# Mutating a minibinder against a Burkholderia holo-ACP synthase

The target was malonate decarboxylase holo-[acyl-carrier-protein] synthase from Burkholderia, possibly a single domain of it.

Target sequence: LPALADVLAVAPDAWRATLRELDALGVRCGVRGRVFGSLAWQALTGERYLSASSDLDIVFPLPAAASLAALLDGLATLDARAPMRIDGELLRDDGAGVNWRELHARLPEVAVKTAIAVELMSADAFTGGAR

Starting minibinder, 78 residues: SEKKPLVTREVIEEKVEKVPKLKEFFSNEEMRYLFYNPPPPGVSIEELLEKMAKNLEKTDLPNPYSKEELREIVKELS

The target site included a helical stretch bearing W41, A43, L44 and T45, strands bearing D57, V59, E89 and L91, and loop residues L1, F36 and E47. The binder met it mainly through its third and fourth helices. All structures and effects on binding here came from computation, not experiment.

Each variant was compared with the parent sequence, the best design up to that point. Below, residues belong to the binder unless labelled as the target's.

## E29S

E29, in helix 3, formed a salt bridge with target R34 and lay against target L91. With serine there, the model rated binding about as likely as before, and the parent sequence was retained.

S29 had no stable contact, the binder shifted, and P62 left target D6. The salt bridge was apparently dispensable.

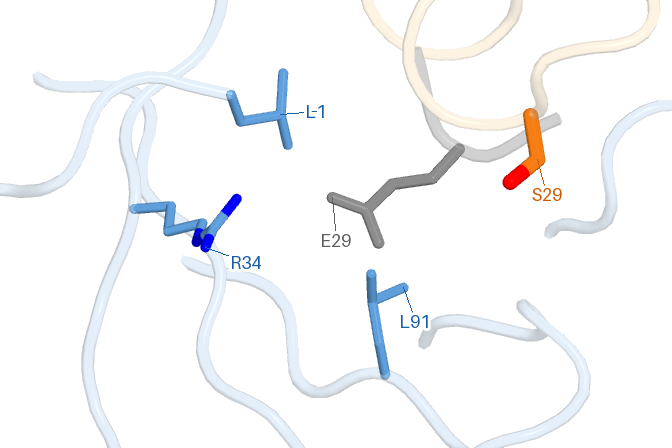
E29S near target L1, R34 and L91, with the old side chain gray, the new one orange and target residues blue. Here and below, any dashes link polar atoms that lie close in one sampled model; the text counts only contacts that most of the models share.

## L34F, P41S and N55I

L34 in helix 3 nestled against target L1, W41 and L44, with a backbone hydrogen bond to that tryptophan. N55 in helix 4 hydrogen-bonded to the backbone of target A43 and L44, while loop residue P41 had no lasting contact. The variant was far less likely to bind, by the model, and was dropped.

No reliable binding arrangement emerged. Isoleucine cannot make asparagine's side-chain hydrogen bonds, and phenylalanine may have been too bulky, but their effects could not be separated.

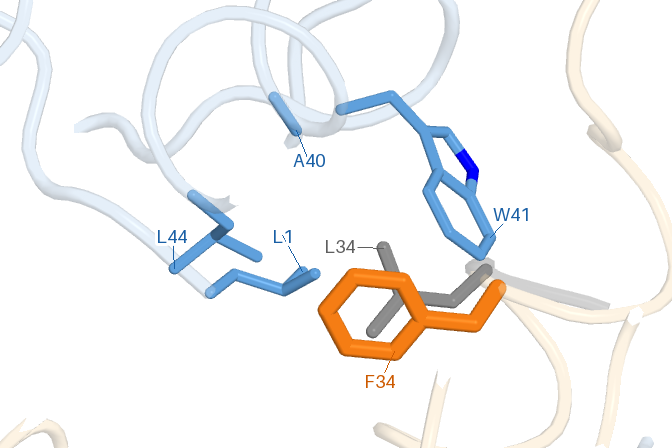
L34F beside target L1, A40, W41 and L44.

## Y33F, L48P and Y65W

Y33 in helix 3 touched target L1, F36, V59 and L91 and hydrogen-bonded to target E89. L48 in helix 4 rested on target W41, and Y65 lay in a loop without steady contact. Predicted binding became far less likely, so the parent sequence stayed.

The model could not place this binder with confidence. Phenylalanine lacks tyrosine's hydroxyl, and proline tends to break helices, so either could have contributed.

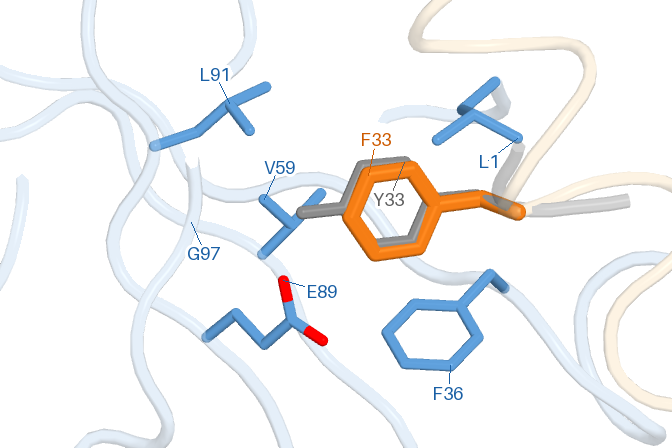
Y33F among target L1, F36, V59, E89 and L91.

## R32Q, L34A and K51V

R32 in helix 3 and K51 in helix 4 formed salt bridges with target E89 and E47, respectively, while L34 covered the patch around target W41. Replacing all three left a variant the model judged much less likely to bind, and it was discarded.

Its position on the target was uncertain. Losing two favorable charges and most of a hydrophobic side chain plausibly removed several supports at once.

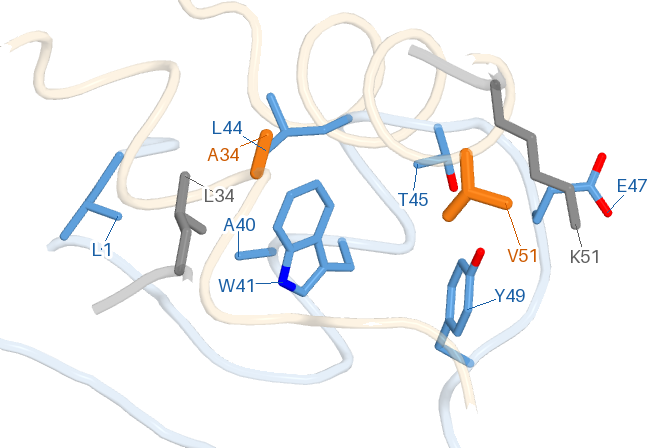
K51V and L34A overlaid on the parent's pose, near target W41, L44, T45 and E47.

## K51E

This single mutation reversed the charge of K51, which lay along target T45 and paired with target E47. By the model, binding was far less likely, and lysine was kept.

There was no dependable complex to inspect, but glutamate probably turned attraction to target E47 into repulsion.

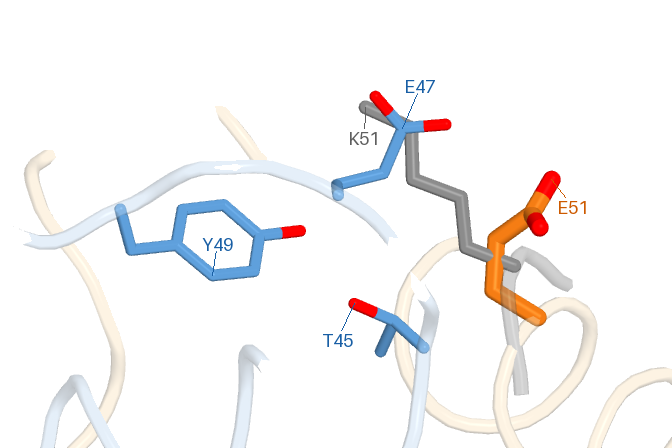
K51E near target T45, E47 and Y49.

## P38N

P38, in the loop after helix 3, had no stable target contact. Asparagine made the design more likely to bind in the model, and this variant became the parent sequence.

N38 hydrogen-bonded to target D57. Elsewhere, L34 gained contact with target F36 and P62 lost target D6. An amide is a suitable donor for a carboxylate, although removing proline may also have helped the loop settle.

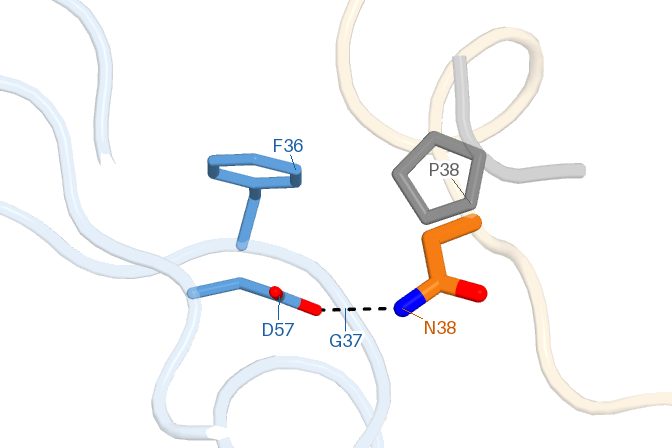
P38N beside target F36, G37 and D57.

## L34Y, N55D and L61F

L34 now touched target L1, F36, W41 and L44, N55 still held the target backbone, and loop residue L61 met target D6, A43 and L44. The computed likelihood of binding fell sharply, and the mutations were rejected.

No convincing pose was found. Tyrosine may have crowded the leucine's site, and aspartate lacks the amide that lets asparagine donate to backbone carbonyls.

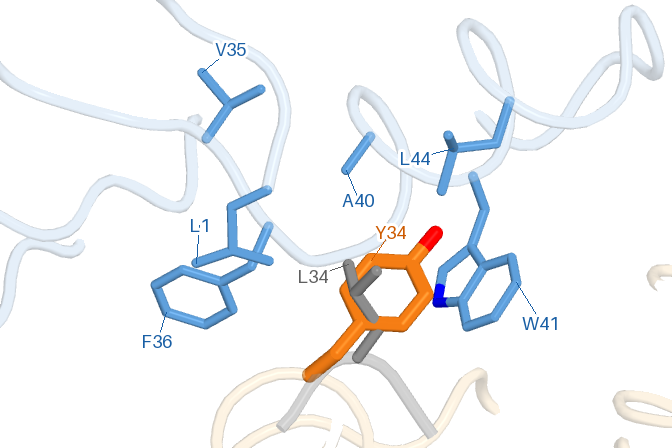
L34Y among target L1, F36, W41 and L44.

## Y33I, K54D and D60G

Y33 combined nonpolar packing with its hydrogen bond to target E89. Neither K54 in helix 4 nor loop residue D60 steadily engaged the target. The model found this variant less likely to bind, and it was set aside.

I33 reached only target L1 and F36. N55 exchanged its bonds to target A43 and L44 for one to the backbone of target T45, and M52 lost target L44. Isoleucine probably replaced the ring poorly, though the other mutations may have disturbed helix 4.

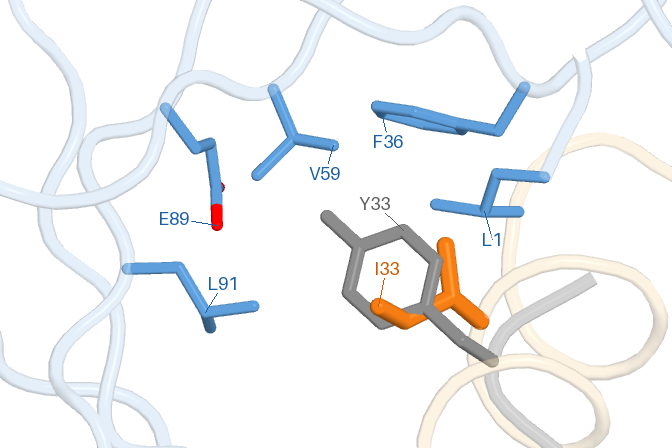
Y33I with target L1, F36, V59, E89 and L91.

## E30D, Y33E and N37F

E30 in helix 3 hydrogen-bonded to the backbone of target L1 and paired with target R34. Y33 occupied its broad site, and loop residue N37 touched target F36 and hydrogen-bonded to target K113. Binding came out less likely in the prediction, leaving the parent sequence in place.

D30 preserved both interactions, and F37 lay against target F36, G37 and D57, but N38 lost its hydrogen bond. E33 kept only its packing against target F36 and brought a negative charge near target E89, a plausible part of the cost.

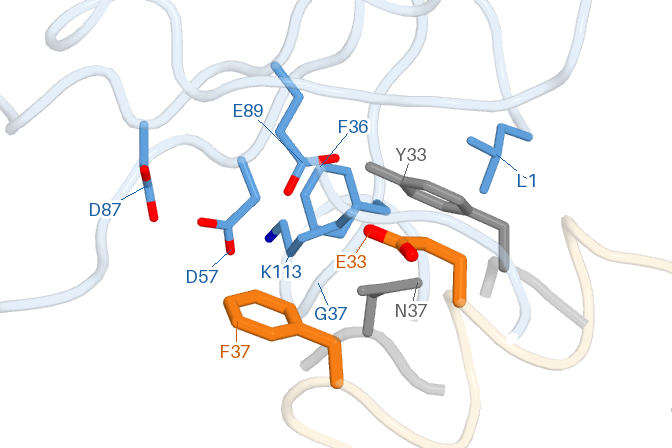
Y33E and N37F near target F36, G37, D57, E89 and K113.

## F35W

F35 in helix 3 leaned on target W41. Enlarging it to tryptophan made binding less likely, by the model, so phenylalanine remained.

W35 still met target W41, but L34 lost target F36 and L61 lost target L44. The larger ring may have nudged the surrounding interface apart.

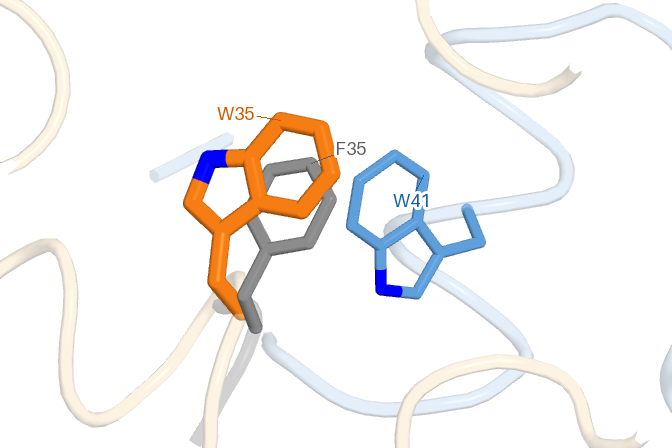
F35W beside target W41.

## P5E

P5, in the N-terminal loop, had no persistent target contact. The glutamate variant was predicted to be less likely to bind and was not kept.

E5 found no partner either, while N38 gained contact with target G37. These contacts did not explain the decline.

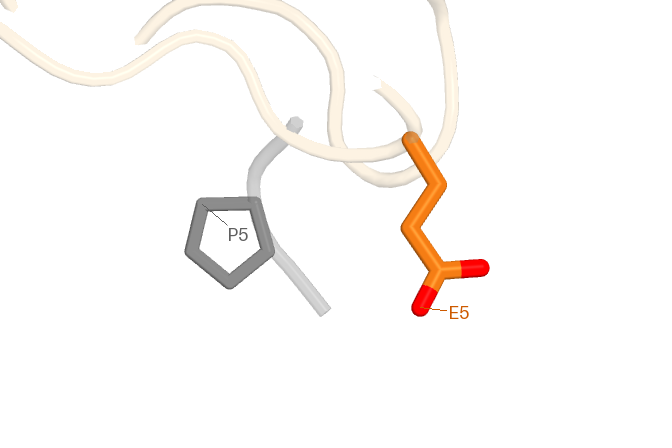
P5E with the old binder overlaid on the new pose and no target residue close enough to draw.

## K4E, N63F and L77I

Loop residues K4 and N63, and L77 in helix 5, all lacked steady target contacts. Together their replacements raised the modelled likelihood of binding, and all three entered the parent sequence.

F63 settled against target L44, E4 and I77 stayed unengaged, and L34 lost target F36. Extra nonpolar cover for the target leucine was a reasonable explanation, although N63F was never tested alone.

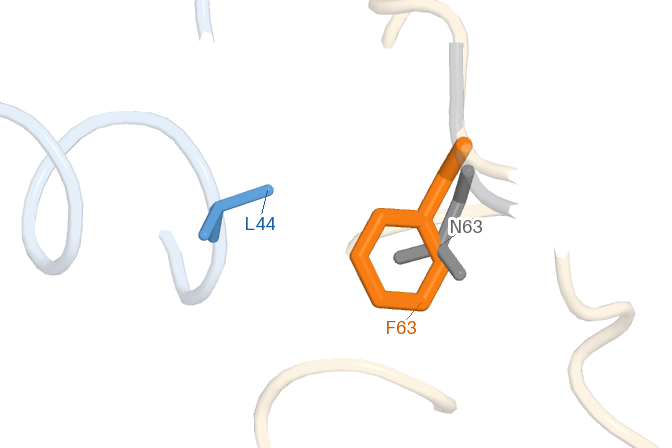
N63F beside target L44.

## S27E, N38D and L61I

S27 in helix 2 had no regular partner, N38 hydrogen-bonded to target D57, and L61 touched target D6, A43 and L44. The model considered this variant about equally likely to bind, and the parent sequence stood.

I61 met target P2 and A43, while D38 rested on target G37, close to the like charge of target D57. This tolerance suggested that the earlier gain at position 38 owed something to removing proline, unless the accompanying mutations compensated.

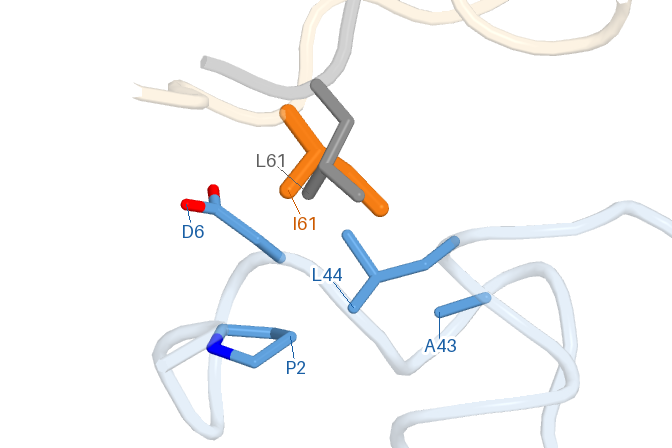
L61I near target P2, D6, A43 and L44.

## L34M, F35N and P39L

L34 and F35 both pressed against target W41, which loop residue P39 only grazed. With all three mutated, binding was far less likely according to the model, and none was carried forward.

M34 kept similar packing but lost the backbone hydrogen bond. L39 reached target W41, whereas N35 scarcely did, and R9, E30 and N37 lost contacts too. Trading an aromatic ring for a small polar group beside the target tryptophan may have been costly.

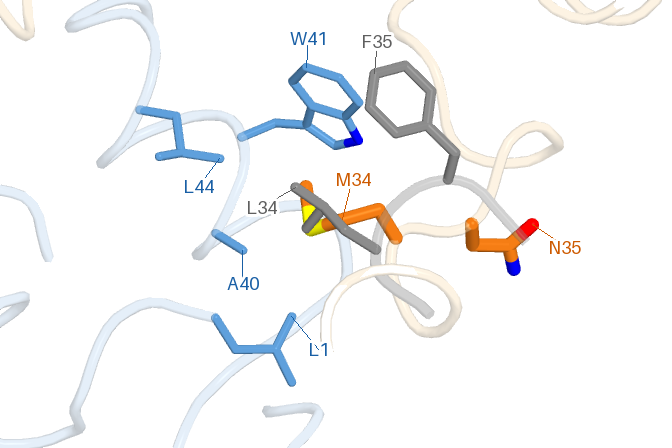
L34M and F35N with target L1, A40, W41 and L44.

## E2L, E29P and S44T

E2 and S44 lay in loops and E29 in helix 3, and none had a stable target contact in this parent sequence. The variant was more likely to bind, by the model, and was adopted.

The new residues made no steady contacts either, so the interface offered no explanation. An effect on the binder's own conformation was possible.

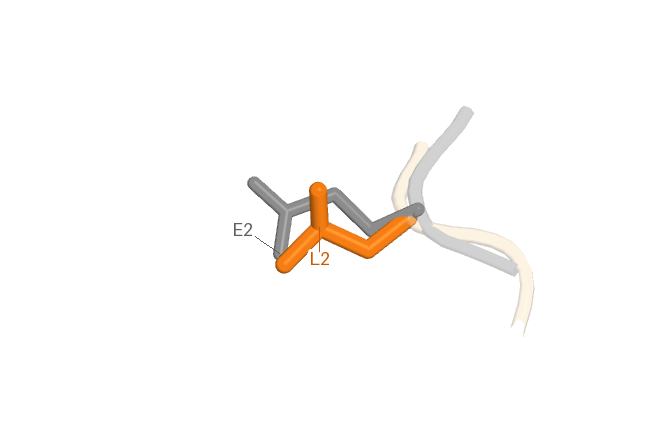
E2L, with no target residue near enough to be shown.

## R9M, E30L and L61G

R9 in helix 1 and E30 hydrogen-bonded to the backbone of target A115 and L1, respectively. L61 touched target P2, D6, A43 and L44. The model rated the variant much less likely to bind, and it was abandoned.

M9 and Y36 lay against target A115, L30 only brushed target L1, and G61 had no lasting contact. Losing both hydrogen bonds and the leucine's packing probably outweighed the new contacts.

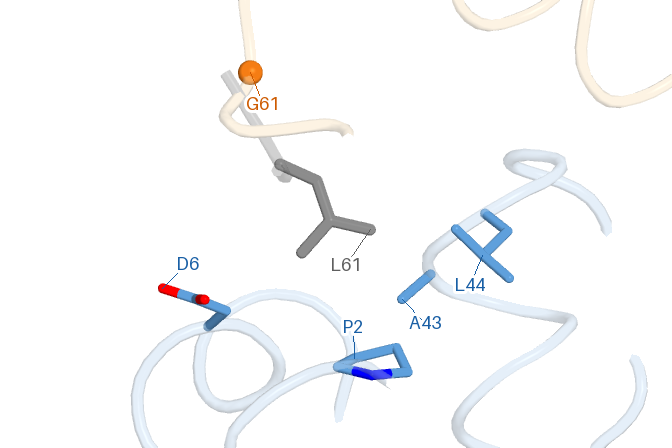
L61G near target P2, D6, A43 and L44.

## The resulting design

The best design carried E2L, K4E, E29P, P38N, S44T, N63F and L77I. By the model it was far more likely to bind than the start, and its interface was confidently predicted.

Final sequence: SLKEPLVTREVIEEKVEKVPKLKEFFSNPEMRYLFYNNPPPGVTIEELLEKMAKNLEKTDLPFPYSKEELREIVKEIS

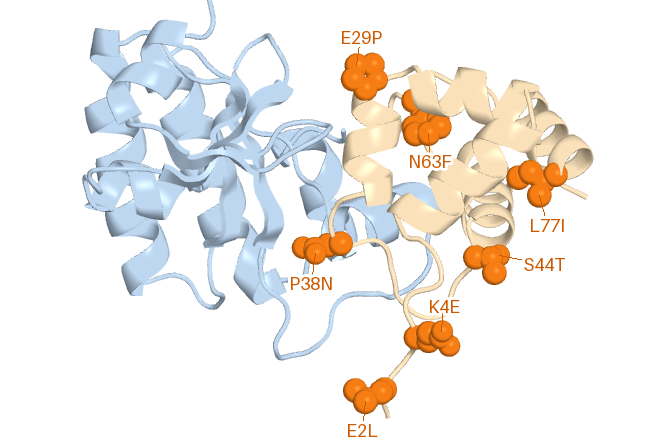
The final complex, with the target pale blue, the binder pale orange and side chains that differ from the start as orange spheres.

## What the predictions favored

The predictions favored nonpolar cover over target W41 and L44, supplied by L34, F35, P40, L48, M52, L61 and F63. Beside this patch, Y33 offered a ring to target L1, F36 and L91 and a hydroxyl to target E89.

Around the edge, they favored a positive charge at position 51 facing target E47 and an amide at 55 facing the target backbone. Asparagine was preferred to proline at 38, near target D57, and R9 and E30 added hydrogen bonds to the target backbone.

The clearest things to avoid, each tested alone, were glutamate at 51, tryptophan at 35 and, for unexplained reasons, glutamate at 5. Every variant replacing Y33, L34 or N55 was also predicted less likely to bind, though always alongside other mutations, so keeping those side chains was the cautious choice.